The target is a RICIN domain-containing protein from Pseudomonas. The site combined a largely nonpolar loop near its N-terminus with a neighbouring patch rich in charged residues, and the binder was a 126-residue nanobody (VHH).

Target sequence: MKPLKKFSDVPGPSVIIPEGVYKIYTHLTNINLISMTLTGAPPIVNLWHENTEPQSKWRITYEEKYEAHLIYNERAPSKSLFVADYSDVFVEKRPIIYRPPHFWAFKSAGDKDVYFIESMHNFHVLDVNGSNMADGTRIIAWPYKGSANQKFKLVRV

Starting nanobody: QVQLVESGGALVQPGGSLRLSCAASGFTFRNYIMRWYRQAPGKEREWVAAILPGTGRTTYEDSVKGRFTISRDDARNTVYLQMNSLKPEDTAVYYCAAREGRVIGGIIYRGDTDHWGQGTQVTVSS

Backbone model:
């Protein structure tokens, strides 16, 4: 059973991100970014050092009907970020009939271009697991704590 | 303090046209995301169209694209829905909705509260 929260506990304000392609950096360092793995079925998301590869670039779109964002990967343009189970984050094609796990809200974290990236399925936020800054550290979706490892800086490319 | 009043709903024949208006008061209109919804008998309310503050970007539900046009007049605090080529399935109560959307540096900061009008009935006779 997956009880959906009725309410987010992530503080606002909620924002609409201009559609475009972005690098998404952990606010722990502002220089390490999130990247889709090249393997896995489905691929996952890891923290990685600065680079210009397509798997490290994310096309953010906004669907007005649902008041929600999708976060597509540039290496696999039909695949978008989604939450499975409690905390697992993957990149996959969104199913026609099951959309909320692929929907995200961006909530200002105070600093310019820094956000909490919140799942609209379970209201968990993207999280650098254990605040570990090493390449290969998994990006997960975790209950809101407001800690620096849950804050991400968007840079338009 | 926010008030939204829709008008312009009428009975119209298929293929006809109708323009809905939503007059707003009690807020700084130019800072608001304005949206139209509709609700047919026995159905859930559905989103129809939206117009963003700042850029004025418009978006539409697929079933109304090319037939409906949303627009805003910030000087008159009014949002419009021009409906052309009307079909019986467009029959519904149409609602105007507003949500704060302050634009800072190209980012729209959304408020948490939707404000709704009372609705205006559109009937397209078959």
């Amino acid at each position: 059973m997956k009880p959906l929260k009725k309410f987010s506990d992530v503080p606002g304000p909620s924002v609409i991100i201009p559609e475009g392609v972005y690098k998404i950096y952990t606010h722990l360092t502002n220089i390490n970014l999130i990247s889709m793995t090249l393997t896995g079925a489905p691929p996952i998301v890891n923290l990685w050092h600065e680079n210009t590869e397509p798997q490290s670039k994310w096309r953010i779109t906004y669907e007005e009907k649902y008041e929600a964002h999708l976060i597509y990967n540039e290496r696999a343009p039909s695949k978008s970020l989604f939450v499975a189970d409690y905390s697992d984050v993957f990149v996959e094609k969104r199913p026609i009939i099951y959309r909320p796990p692929h929907f995200w809200a961006f909530k200002s974290a105070g600093d310019k271009d820094v956000y909490f990236i919140e799942s609209m399925h379970n209201f968990h936020v993207l999280d650098v697991n254990g605040s570990n800054m090493a390449d290969g550290t998994r990006i997960i979706a975790w209950p809101y704590k407001g800690s620096a490892n849950q804050k991400f800086k968007l840079v338009r490319v | 303090q926010v008030q939204l009043v829709e008008s312009g709903g009428a009975l119209v024949q298929p293929g006809g046209s109708l323009r809905l208006s939503c007059a707003a008061s009690g807020f700084t209109f130019r800072n608001y995301i304005m949206r139209w919804y509709r609700q047919a008998p026995g159905k859930e309310r559905e989103w129809v169209a939206a117009i963003l503050p700042g850029t004025g970007r418009t978006t539409y539900e697929d079933s109304v694209k090319g037939r409906f046009t949303i627009s805003r007049d910030d000087a008159r605090n009014t949002v419009y829905l021009q409906m052309n080529s009307l079909k019986p399935e467009d029959t519904a109560v149409y609602y105007c909705a507003a949500r704060e959307g302050r634009v800072i540096g190209g980012i729209i900061y959304r408020g948490d509260t939707d404000h709704w009008g009372q609705g205006t009935q559109v009937t397209v006779s078959s």

No assay was run: all structures and binding outcomes here came from a structure prediction model. Residues are numbered sequentially along each chain, not by an antibody scheme.

At the start, binder CDR3 residues I107 to R110 lay along the target loop from P13 to P18, making backbone hydrogen bonds with its S14 and I16. Binder R35, W47 and A50 surrounded target E64, and further salt bridges reached target E19, K65 and E67.

## Round 1: I33E

The CDR1 change I33E made the nanobody far less likely to bind, by the model, and was dropped. Both side chains only grazed target I16 and E64, although binder R110 gained packing against target E67. A negative charge so near target E64 was probably unfavorable even without close contact.

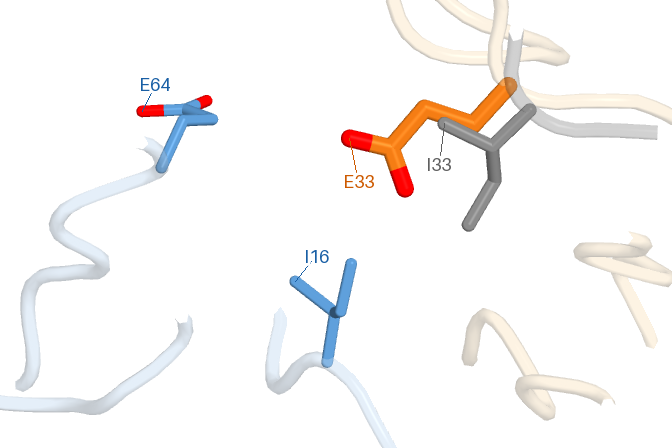
I33E beside target I16 and E64, with the old side chain gray, the new one orange and target residues blue. These views use one predicted model apiece and draw its polar contacts as dashes; the description keeps to bonds found in a majority of the models.

## Round 2: R110L

With R110L in CDR3, the model rated binding more likely, and this became the best design so far. The arginine had formed a salt bridge with target E67 and hydrogen bonds to target S14, Y62 and the E67 backbone. Leucine gave these up but kept the backbone bond to target S14 and the packing against S14 and I16. Binder R35 also lost its bridge to target E67. A compact nonpolar side chain may have suited the loop better, since polar contacts must repay the cost of shedding water.

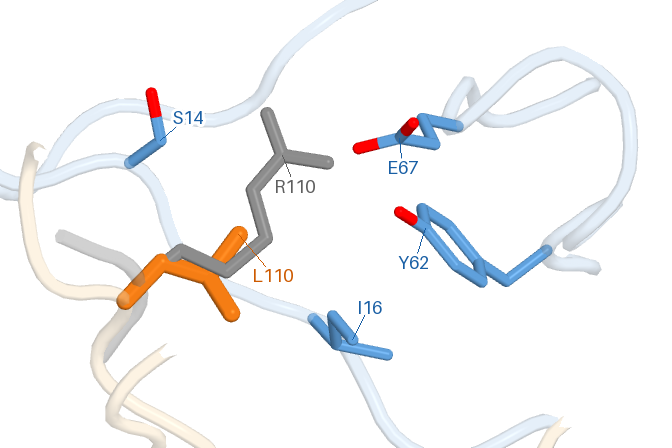
R110L with target S14, I16, Y62 and E67.

## Round 3: R35L

R35L in CDR1 sharply lowered the predicted chance of binding and was rejected. The arginine had made a salt bridge with target E64, and with leucine the model could not place the nanobody reliably. This suggests that the charge pair helped anchor the complex.

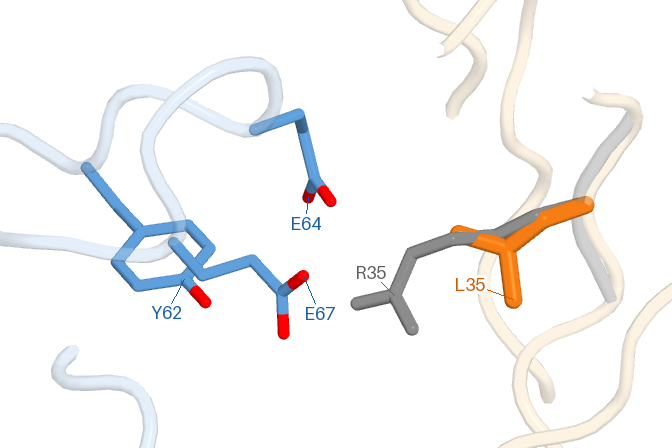
R35L laid onto the earlier design's pose, near target Y62, E64 and E67.

## Round 4: R57H

After R57H in CDR2, the design was about as likely to bind, by the model, and R57 stayed. Histidine lost the salt bridge to target E19 and found no lasting contact of its own, so that bridge seemed to contribute little.

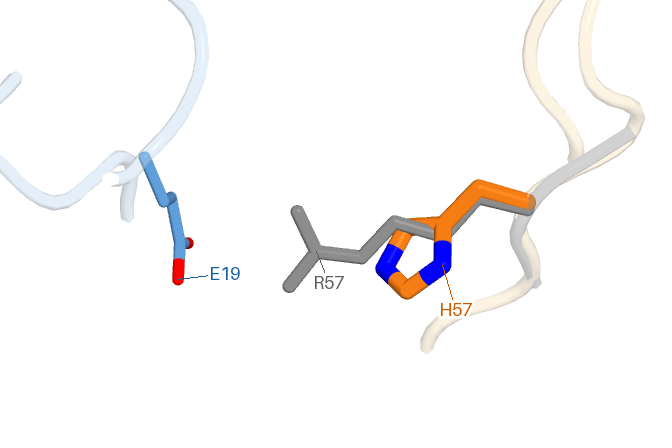
R57H next to target E19.

## Round 5: A50R and Y109H

Pairing A50R in CDR2 with Y109H in CDR3 made binding much less likely in the model, and neither was kept. R50 retained alanine's packing against target E64 and added a salt bridge to it. H109 still lay against target P13 and V15, while binder I108 lost its packing with target I16. Arginine may have crowded the space around E64, or histidine may have covered the loop less well, but the two effects could not be separated.

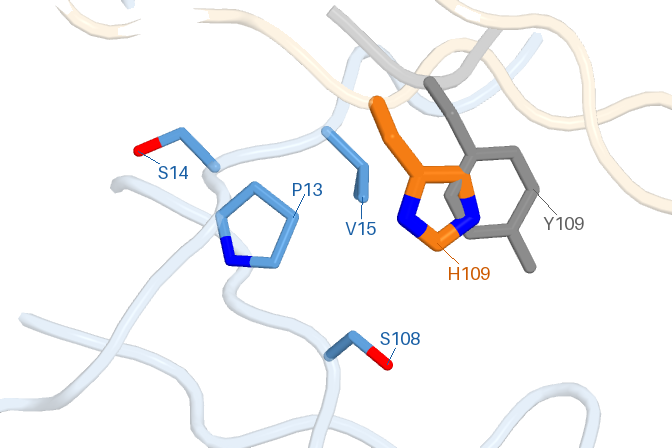
Y109H with target P13, S14, V15 and S108.

## Round 6: I108Y and Y109I

A design carrying I108Y and Y109I in CDR3 was far less likely to bind, by the model, and was set aside. Y108 preserved the backbone bond and packing with target I16. I109 reached target P13 but no longer V15, and binder D114 came near the likewise negative target E67. Reduced cover of V15 is one possible cause, though either change could have been responsible.

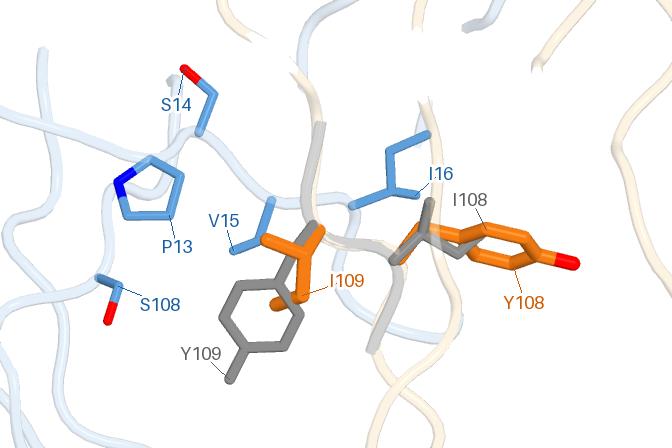
I108Y and Y109I with target P13, S14, V15, I16 and S108.

## Round 7: I108L

On its own, I108L caused a large fall in the predicted likelihood of binding, so I108 remained. Leucine made the same backbone bond and packing with target I16, leaving the result unexplained by contacts. Isoleucine's branch next to the backbone favors an extended chain, which may have helped CDR3 pair with the target loop.

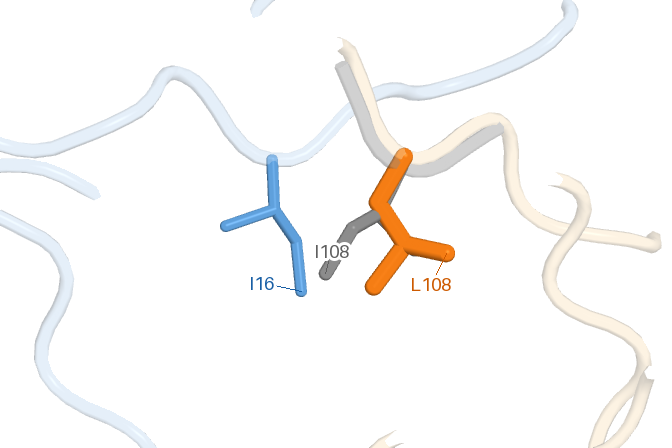
I108L against target I16.

## Round 8: L52Y and T59K

Two CDR2 changes, L52Y and T59K, together made the nanobody more likely to bind, by the model, and both were carried forward. Where L52 had only brushed target E64, Y52 packed against it and formed a hydrogen bond. K59 kept threonine's packing on that residue and added a salt bridge to target E19 and a hydrogen bond to the backbone of target Y62.

Elsewhere, binder E61 lost its bridge to target K65, and binder D114 approached the like charge of target E67. Longer side chains that donate hydrogen bonds plausibly suited this acidic surface, but the gain belonged to the pair.

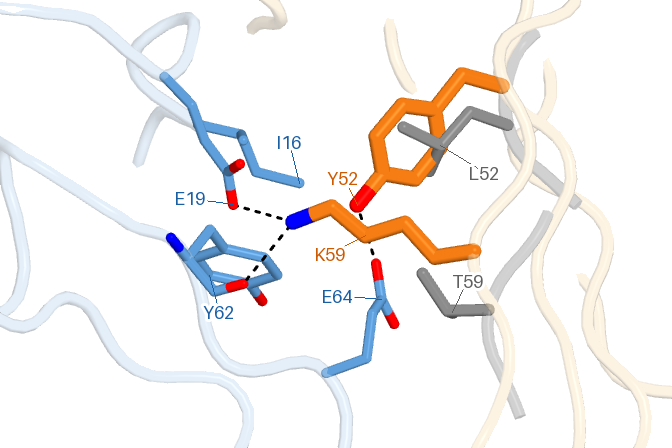
L52Y and T59K among target I16, E19, Y62 and E64.

## Round 9: N31D

N31D in CDR1 left the predicted chance of binding essentially unchanged and was not adopted. Neither residue held a steady contact with the target, which probably explains why the added charge was tolerated.

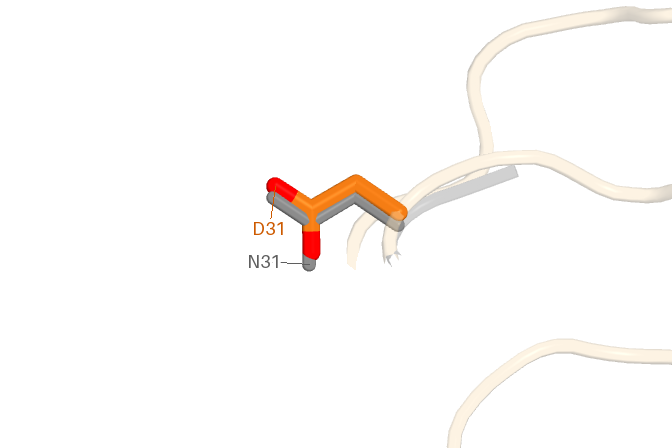
N31D, with no target residue close enough to be drawn.

## Round 10: I108F and D114F

The model judged the nanobody less likely to bind with I108F and D114F in CDR3, and both were discarded. F108 kept the backbone bond and packing with target I16. F114 removed a negative charge near target E67 but hardly reached that residue. Binder R35 and K59 gained salt bridges to target E67 and E64 respectively, while binder L110 lost packing with target V15. Replacing I108 may have outweighed the better charge pairing, as round 7 would suggest, though D114F was never tried alone.

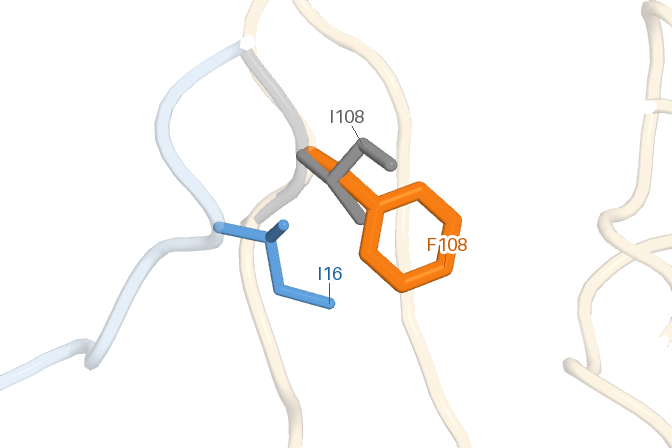
I108F against target I16.

## Round 11: K59T and L110R

Restoring two starting residues with K59T and L110R made binding less likely, by the model, than for the best design so far, which stood. T59 still packed on target E64 but lost the links to target E19 and Y62. R110 kept its hold on target S14 and traded packing on V15 and I16 for a hydrogen bond to target Y62 and a salt bridge to E67. Binder R35 and E61 regained bridges to target E67 and K65, and binder Y37 lost a hydrogen bond to E67. The restored charge pairs apparently did not cover the losses.

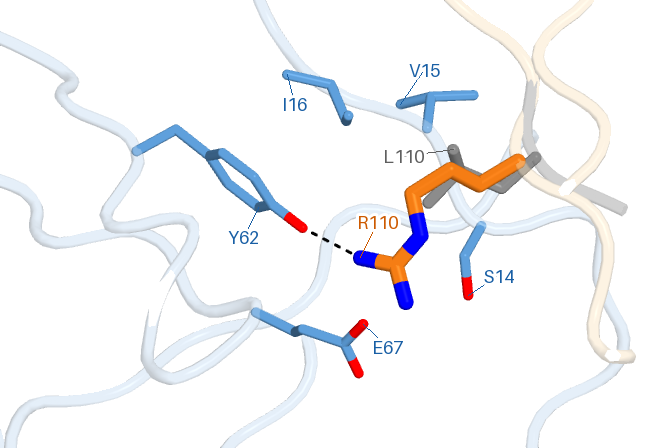
L110R with target S14, V15, I16, Y62 and E67.

## Round 12: I107A

I107A in CDR3 raised the predicted likelihood of binding and joined the best design so far. Isoleucine had rested on target V15 and P18, whereas alanine only skimmed these and target I16 and Y115. Binder I108 and Y109 lost packing with target I16 and P13 respectively, and binder Y37 lost its hydrogen bond to target E67. These losses do not explain the gain, although a smaller side chain may have let CDR3 settle with less strain.

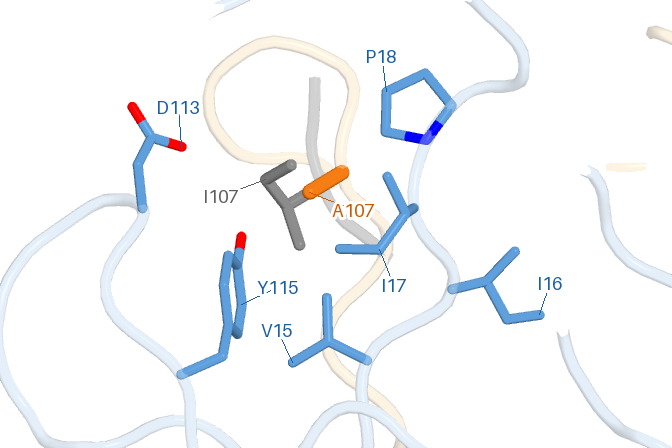
I107A near target V15, I16, P18 and Y115.

## Round 13: L110Y

With L110Y, the design became far less likely to bind, by the model, and leucine was retained. Tyrosine kept the backbone bond to target S14 and the packing on S14 and I16, and also reached target V15. Binder Y109 regained target P13. The contacts gave no clear reason for the drop, but a rigid ring with a polar tip may have fitted poorly here.

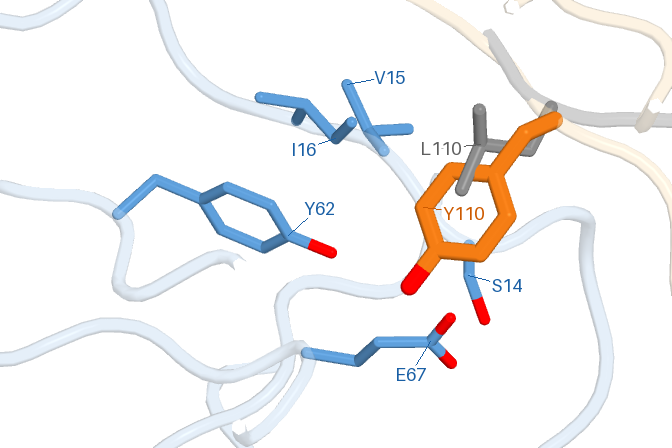
L110Y beside target S14, V15, I16, Y62 and E67.

## Round 14: L110R

L110R, this time alone, made predicted binding much less likely and was not kept. Arginine held on to target S14 and added a hydrogen bond to target Y62, but lost the packing on target I16. Binder R35 regained its bridge to target E67, and binder Y109 its contact with target P13. Together with rounds 2 and 13, this pointed to a preference for a medium-sized aliphatic side chain at this position.

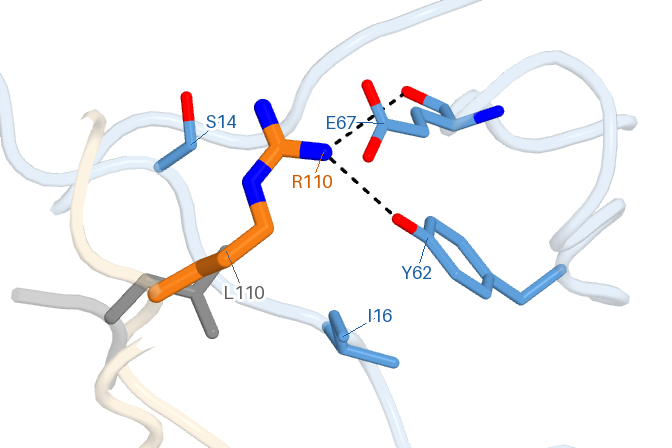
L110R beside target S14, I16, Y62 and E67.

## Round 15: Y109L

Y109L left the nanobody less likely to bind, by the model, so Y109 stayed. Tyrosine had lain against target V15 and S108, while leucine met only target P13. The broad ring probably spanned a surface that leucine could not.

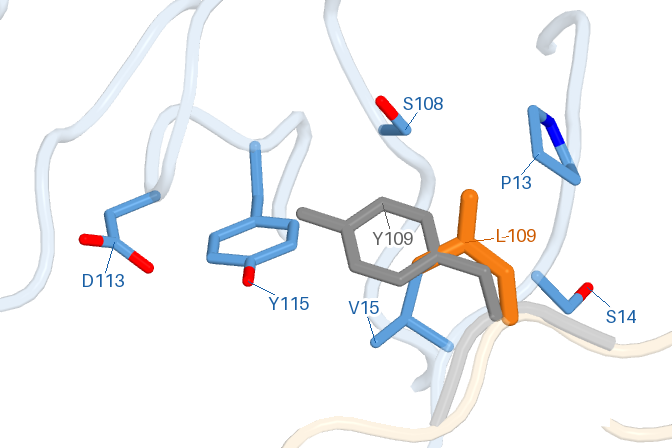
Y109L near target P13, V15, S108 and Y115.

## The final design

The best design overall came from round 12 and carried L52Y, T59K, I107A and R110L. By the model, it was far more likely to bind than the starting nanobody, and its interface was predicted with confidence.

Final nanobody: QVQLVESGGALVQPGGSLRLSCAASGFTFRNYIMRWYRQAPGKEREWVAAIYPGTGRTKYEDSVKGRFTISRDDARNTVYLQMNSLKPEDTAVYYCAAREGRVIGGAIYLGDTDHWGQGTQVTVSS

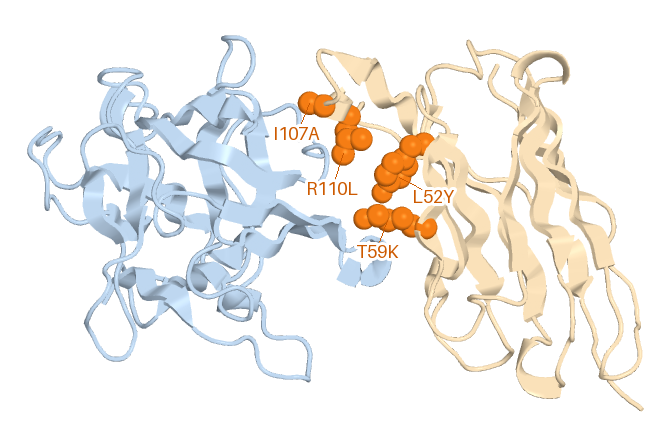
The final complex, with the target pale blue, the binder pale orange and side chains that differ from the start as orange spheres.

## What the predictions favored

On the acidic patch, the predictions favored positive charges and hydrogen bond donors. Binder R35 paired with target E64, flanked by W47 and a small A50. Binder Y52 and K59, which helped as a pair, also engaged E64, with K59 extending to target E19 and Y62. Binder R57 seemed to matter less.

Along the target loop, they favored backbone hydrogen bonds from binder positions 108 and 110 to target I16 and S14. The preferred binder side chains were a small alanine at 107, isoleucine at 108, an aromatic tyrosine at 109 and a medium-sized, nonpolar leucine at 110.

The predictions argued against an acid at binder position 33, removing the charge at 35, leucine at 108 or 109, and arginine or tyrosine at 110. Extra salt bridges or packing were a poor guide by themselves, since several designs gained them and still became less likely to bind in the model.